Designing a minibinder against a PaaI family thioesterase

The starting design is a 63-residue minibinder modelled with its fourth strand lying alongside a strand of the target, a PaaI family thioesterase from a Chloroflexota bacterium.

Target sequence: MTKSEMQPRIQRLLEGEESTSAAWRWLGIKLLEAAPGRTLCVMPVTEEMRNHQGVCHGGFITALADSAMGSALATVLPEGERHMSFDLKLSLMRTVRVGETLRAEGTVLHAGRRTAVGECRLHVDGKLVATASGSFVVHRPEQTD

Starting binder sequence: DLNAPRTHREIEKRLESEEVVDGRTIYTYRVVVEIRQGDRVMYRPFRVKIDENGNALLVKRLD

Structure prediction before any mutation:
Amino acid sequence: MTKSEMQPRIQRLLEGEESTSAAWRWLGIKLLEAAPGRTLCVMPVTEEMRNHQGVCHGGFITALADSAMGSALATVLPEGERHMSFDLKLSLMRTVRVGETLRAEGTVLHAGRRTAVGECRLHVDGKLVATASGSFVVHRPEQTD
Amino acid sequence: DLNAPRTHREIEKRLESEEVVDGRTIYTYRVVVEIRQGDRVMYRPFRVKIDENGNALLVKRLD
Repeated sequence: MTKSEMQPRIQRLLEGEESTSAAWRWLGIKLLEAAPGRTLCVMPVTEEMRNHQGVCHGGFITALADSAMGSALATVLPEGERHMSFDLKLSLMRTVRVGETLRAEGTVLHAGRRTAVGECRLHVDGKLVATASGSFVVHRPEQTD
Repeated sequence: DLNAPRTHREIEKRLESEEVVDGRTIYTYRVVVEIRQGDRVMYRPFRVKIDENGNALLVKRLD
């Protein structure tokens, strides 16, 4: 394992949320840990995420899970290779409320030449609240001018 | 300037522990990185686990 496979994760951790994607900044997603094929992301649940019943809308939980799996995939891809979500499935087992913080552990289950599979486990206060799975298309960019 | 490029450098690296796991030695370091952008300076601490071959096994942000 060379350090090049971890460089993009370290750079994101160094730069913080201000230099990441607008979606991460808007949602408040932070990357806290990175290991080969595994990441830990967190997202505080805000009032803007509330549905009519006062709980976090599942779509935001899905966005966090996608981010965790995608960032985990990036830890095992060479710099410059891209990945795009192909499908995502969330199974929500417990409600999540405003003021709570979701912890999302993304794991790479398979990283092939053109496809990858990830999973994510999401917790609040140590309790499992959701699981997710996803598949991704992996693209090796050609060097161009 | 807020549009200035971000730069970083490691300013501290301290060995916190070493342990043998499944016949491999794993080193744990505390690393502090200085991050500069224009006249803004911040320091970000990390815990890093590295195996005996220098491969990063974990990078954890501490702040």

Binder V59 and R61 make backbone-to-backbone hydrogen bonds with target A34 and L32, respectively. R61 also rests against target L32, near the like charge of target K30. Between them, binder K60 forms a salt bridge with target E33, while binder F46, on strand 3, leans on the target's helical L14.

All structures and effects here come from comparing computed models, not from measurement. Each candidate is made from the best design so far, called the template, and all replacements are in the binder.

1. How do F46Y, A56V and V59I affect recognition of the target? Prediction: Recognition looks essentially the same. The pose shifts, and I59 reaches target I10 while keeping its backbone bond, but Y46 only grazes target L14. Loop residue V56 remains peripheral. A gain and a loss in packing may cancel, and the template stays.

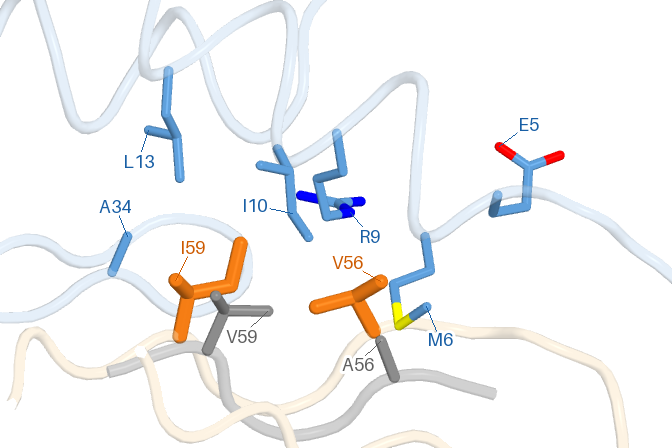
V59I and A56V are shown with target M6, R9, I10 and A34, with old side chains gray, new ones orange and target residues blue. Dashes in these pictures mark polar contacts in a single prediction; a bond that most other predictions lack is treated as absent in the text.

2. Could V33T and V59I weaken the interaction? Prediction: Unlikely; it should stay similar. The larger I59 meets target L14, and T33 on strand 2 brushes target E15, where valine had no lasting contact. These additions seem too small to matter here, and neither is kept.

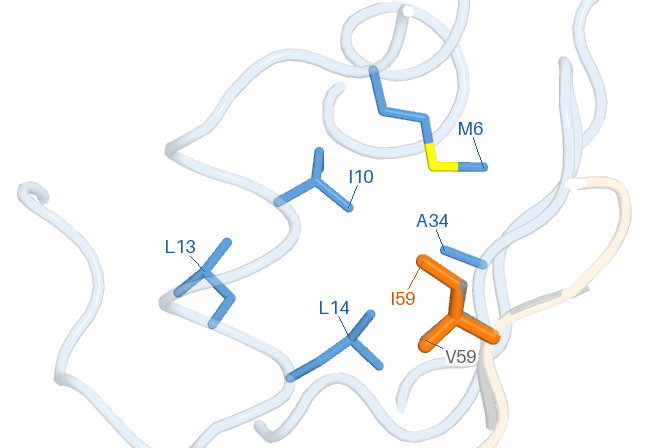
V59I is shown with target I10, L13, L14 and A34.

3. Might the I35L, A56L and L58P variant bind more poorly? Prediction: Yes, much poorer binding is expected, and no reliable pose emerges. The original residues had at most light contact, but L58 lies in the pairing strand. Proline restricts the backbone and lacks an amide hydrogen, so it may distort that strand, although its effect is not isolated.

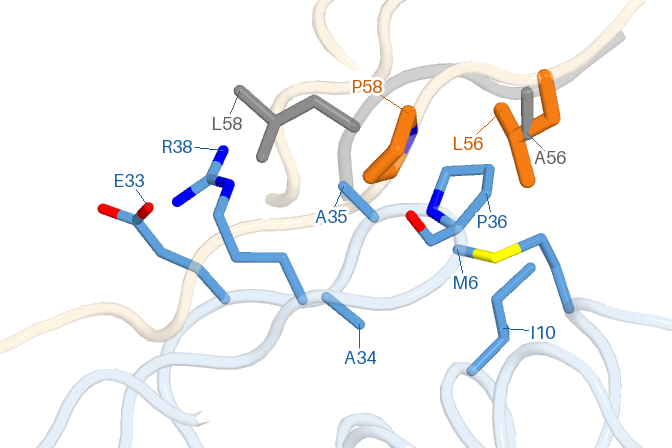
A56L and L58P are overlaid on the template's pose near target E33, A34, A35 and P36.

4. What do I35V, F46E and K60I do to recognition? Prediction: Recognition should suffer greatly, with the binder's placement left uncertain. I35 had no regular target contact. The likelier causes are glutamate putting a charge where F46 met the nonpolar target L14, and isoleucine being unable to form K60's salt bridge with target E33.

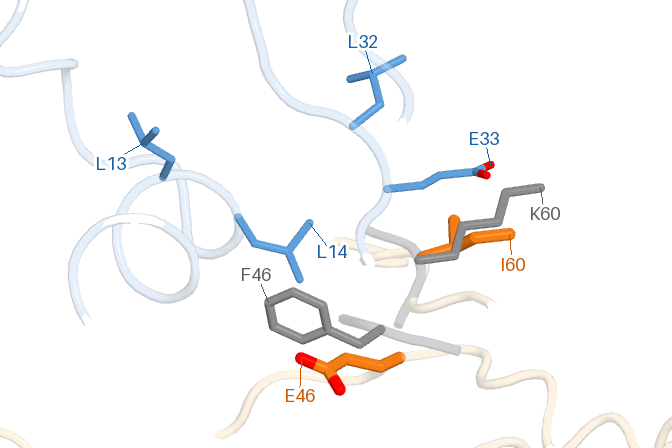
F46E and K60I are shown with target L13, L14, L32 and E33.

5. Could L58A and V59G weaken the interaction? Prediction: Yes, they likely weaken it severely. L58 skimmed the target strand and V59 bonded to target A34, but this candidate has no convincing pose. Glycine can still make backbone bonds, so the trouble may be a more flexible strand with less side-chain support.

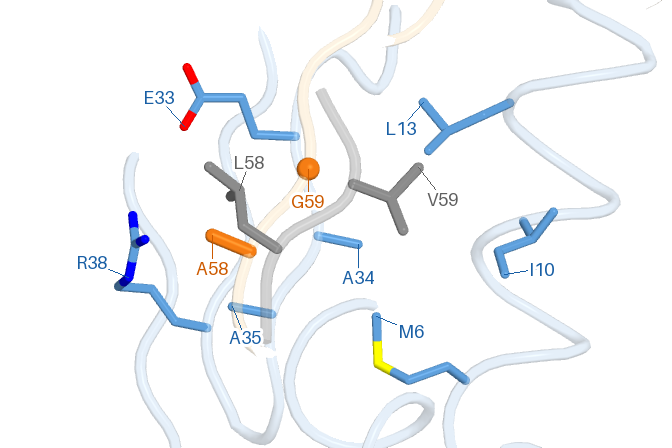
V59G and L58A are placed on the template's pose beside target I10, E33, A34 and A35.

6. Might R6Q, I35Y and R44L make binding poorer? Prediction: Yes, far poorer binding is expected. Loop residue R6 lightly met target E15 and E18, R44 on strand 3 grazed target L14 through G16, and I35 had no consistent partner. Losing two positive charges near an acidic patch could matter, but there is no dependable pose to check this against.

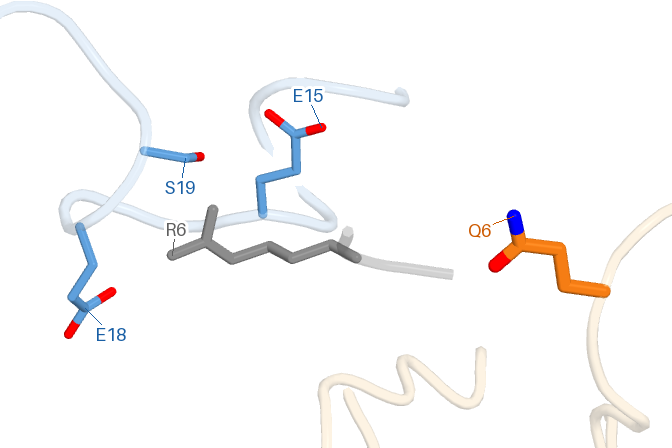
R6Q is overlaid on the template's pose near target E15, E18 and S19.

7. How does recognition respond to H8R, L57F and R61Y? Prediction: It is expected to fall sharply. Tyrosine removes the like-charge pairing of R61 with target K30, yet the binder finds no clear placement. H8 lacked stable contact and L57 only skirted target A34 through P36. Two aromatic rings may fit strand 4 badly, though the contacts do not settle the cause.

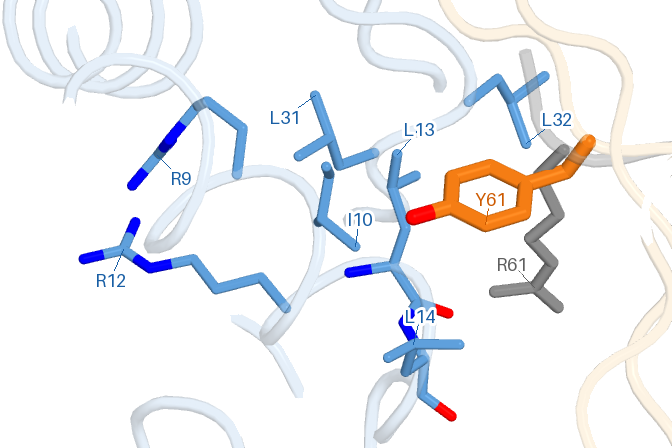
R61Y is placed on the template's pose near target L13, L14, L31 and L32.

8. Could F46Q and L57E weaken the interaction? Prediction: Yes, probably by a wide margin, and the pose is unresolved. Polar glutamine may be a poor substitute for the ring against target L14, while glutamate adds a charge near the nonpolar target A34, A35 and P36. Either could be responsible.

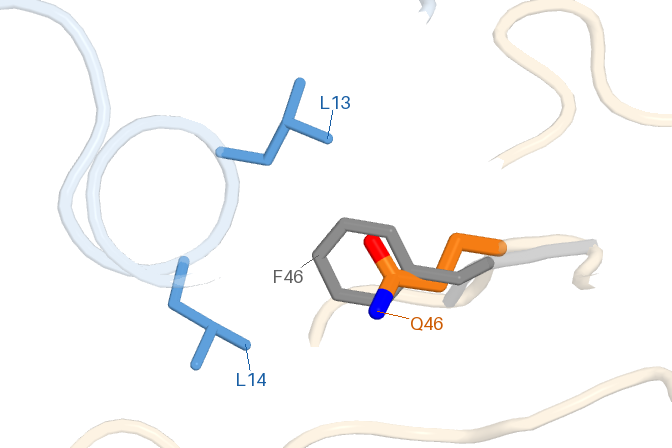
F46Q is overlaid on the template's pose beside target L13 and L14.

9. Might the P5E, F46L and V59I variant bind more poorly? Prediction: No; it should bind better. L46 lies against target E15 instead of L14, while I59 covers target Q11 and L14. Binder H8, I35 and L58 gain packing against target E17, G16 and E33, respectively, and position 5 still has no regular contact. The broader fit may outweigh the loss of K60's salt bridge. V59I brought no gain in earlier combinations, so its partners probably matter. This candidate becomes the template.

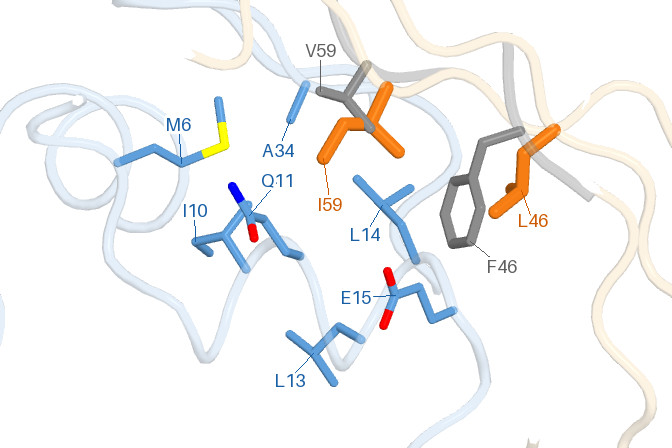
V59I and F46L are shown with target Q11, L14, E15 and A34.

10. What is the effect of I35K and R61I on recognition? Prediction: Modelled recognition suffers. I61 preserves arginine's contacts with target L14 and L32, and K35 adds a hydrogen bond to the backbone of target G16. Binder R44 gains contacts too, but binder R6 loses its own bond to target G16. Lysine may displace R6, though the contacts do not clearly explain the decline.

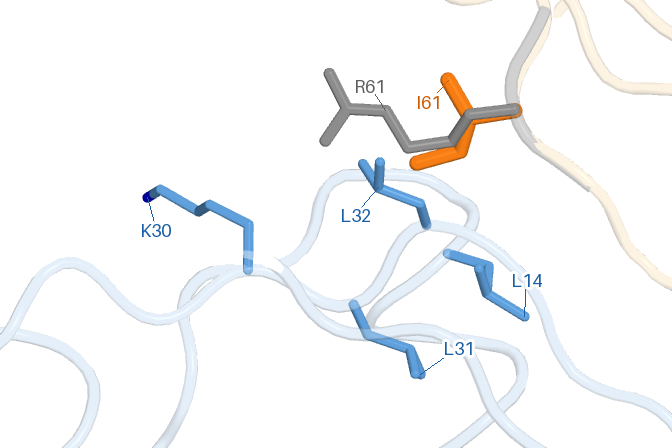
R61I is shown with target L14, K30, L31 and L32.

11. Could H8L, R44K and A56P weaken the interaction? Prediction: Yes, they likely weaken it. L8 adds target G16 to histidine's contacts with target E15 and E17, K44 settles more closely against target E15 and G16, and P56 stays marginal. This added packing does not explain the loss; proline may strain its loop, or lysine may substitute imperfectly for arginine.

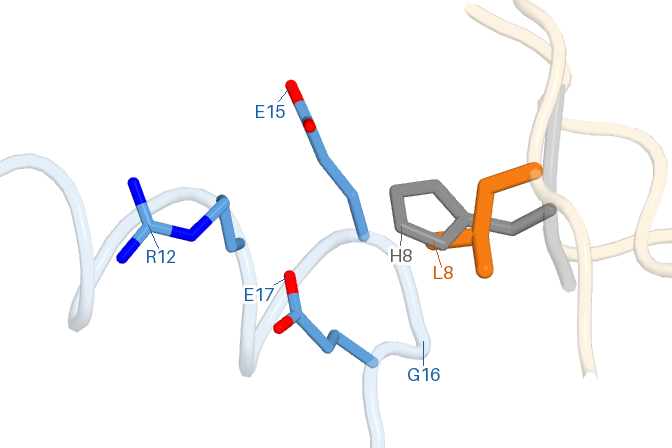
H8L is shown with target R12, E15, G16 and E17.

12. Might R6E and R44Y lead to poorer binding? Prediction: Yes, much poorer binding is expected, with no trustworthy pose. In the template, R6 bonds to the backbone of target G16 and lies against target E18. Glutamate's side chain cannot donate such a bond and probably repels this acidic loop. Tyrosine also removes the nearby positive charge of R44, so the two effects cannot be separated.

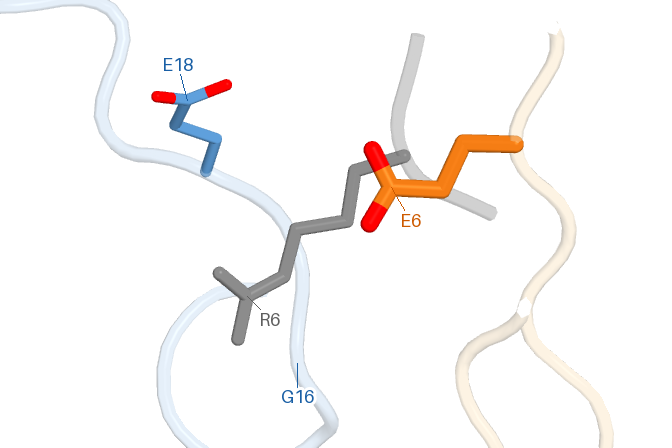
R6E is placed on the template's pose beside target G16 and E18.

13. How do V33A, R44L and K60T change recognition? Prediction: Recognition should deteriorate greatly. A33 retains little of valine's contact with target E15, although binder L44 and I35 now rest there, and T60 still meets target E33. Binder R6 loses its bond to target G16, while binder H8 and I35 lose packing against target E17 and G16, respectively. A looser hold on this target loop is a plausible cause.

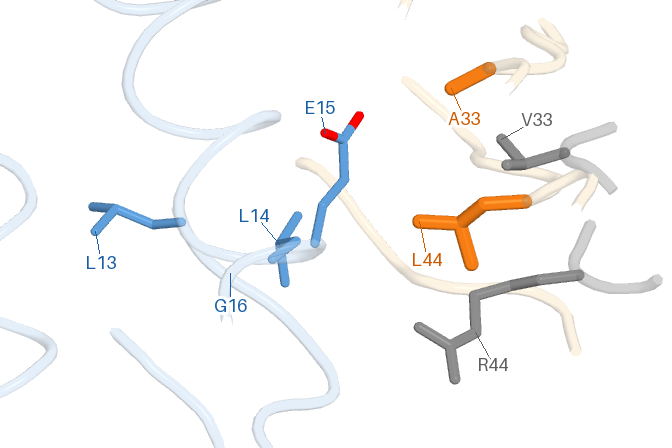
R44L and V33A are shown with target L13, L14, E15 and G16.

14. Could I11V, V33T and K60R weaken the interaction? Prediction: Unlikely; they should strengthen it. T33 keeps valine's packing and adds a hydrogen bond to the backbone of target E15, as its hydroxyl allows. R60 restores the salt bridge with target E33, perhaps through its longer reach, while V11 makes no lasting contact. Both polar links may help. T33 only brushed its partner in candidate 2, suggesting that it depends on the surrounding fit. All three replacements enter the template.

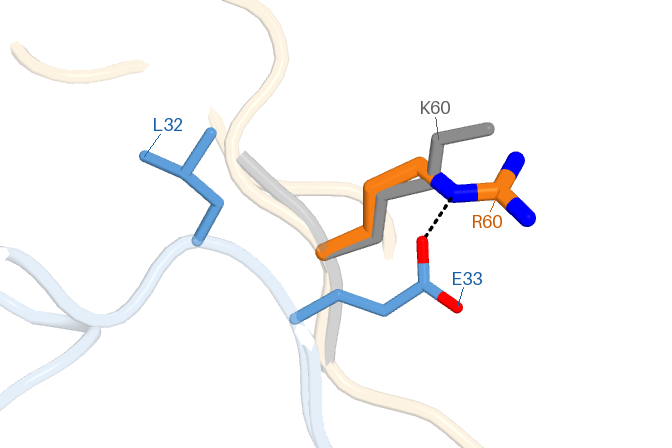
K60R is shown with target L32 and E33.

15. Might the H8V and A56V variant bind more poorly? Prediction: No; better binding is expected. On strand 1, V8 touches target E15, G16 and E17 just as histidine did. V56 adds glancing contacts with target M6 and Q11. Valine's preference for strands may help at position 8, but the contacts hardly explain the gain. Both replacements are carried forward.

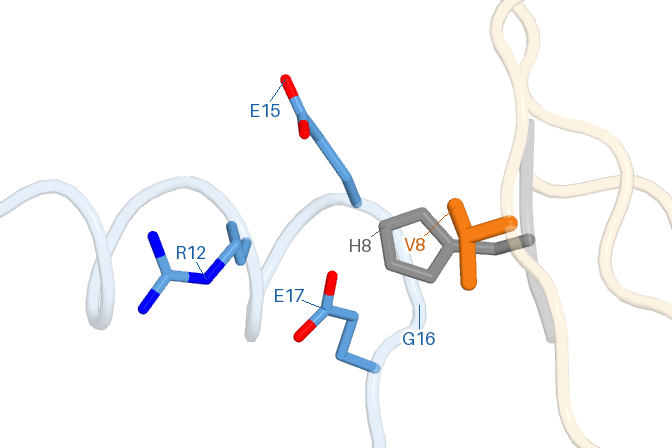
H8V is shown with target R12, E15, G16 and E17.

16. What happens to recognition with A4R and L58F? Prediction: Recognition is expected to suffer. Loop position 4 has no regular target contact before or after, and F58 rests against target E33 as leucine did. The rigid ring might fit less comfortably, but the contacts leave the cause open.

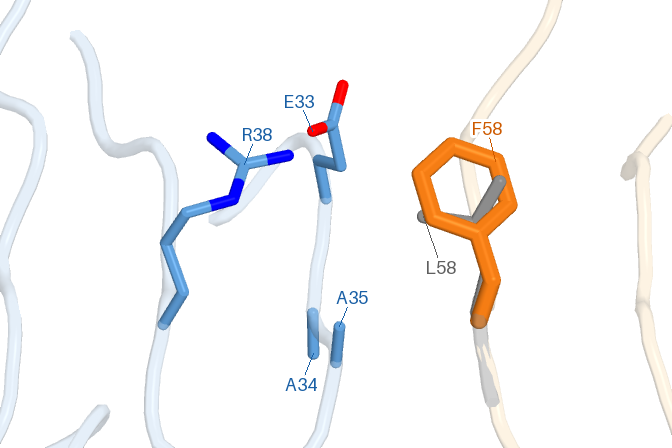
L58F is shown with target E33, A34, A35 and R38.

17. Could R6F, L57V and I59Q weaken the interaction? Prediction: Yes, they likely weaken it greatly. The pose shifts, and F6 meets target R12 and E17 in place of arginine's links to target G16 and E18. Binder V8 loses target G16 and E17, and binder T33 loses its bond to target E15. V57 remains peripheral. New hydrogen bonds from Q59 to target Q11 and from binder R44 to target E15 apparently cannot compensate.

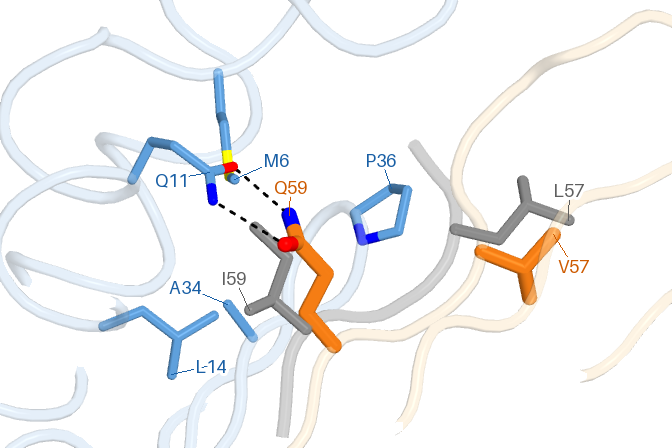
I59Q and L57V are shown with target Q11, L14, A34 and P36.

The best design is candidate 15, predicted to bind far better than the start and modelled with a confident interface. It carries P5E, H8V, I11V, V33T, F46L, A56V, V59I and K60R.

Final binder sequence: DLNAERTVREVEKRLESEEVVDGRTIYTYRVVTEIRQGDRVMYRPLRVKIDENGNVLLIRRLD

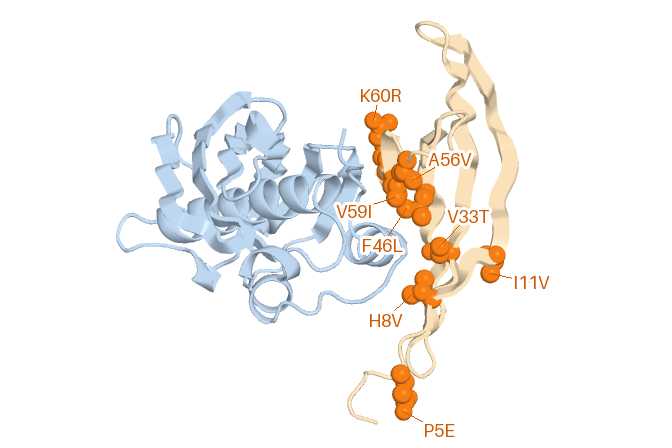
The final complex shows the target in pale blue and the binder in pale orange, with side chains that differ from the start as orange spheres.

For this target, the predictions favor a binder that holds two neighbouring surfaces. The first is the target strand, paired through backbone bonds from binder positions 59 and 61 to target A34 and L32. The favored side chains are isoleucine at 59 to reach the target helix at Q11 and L14, leucine at 58 and a salt-bridging arginine at 60 against target E33, and arginine at 61 lying along target L14 and L32.

The second is the target's helix end and acidic loop, from L13 to E18. Here the predictions favor hydrogen-bond donors that reach its backbone: binder R6 to target G16, binder T33 to target E15, and binder R44 to target L13 and L14. Aliphatic side chains at binder positions 8, 35 and 46 supply the packing around them.

The predictions disfavor proline, glycine or added aromatic rings in the pairing strand, loss of arginine at 6 or 44, and glutamate or glutamine at 46. They also caution against gaining contacts at the expense of the established hold on the target loop. Because the replacements came in groups, each preference for a single position remains an inference.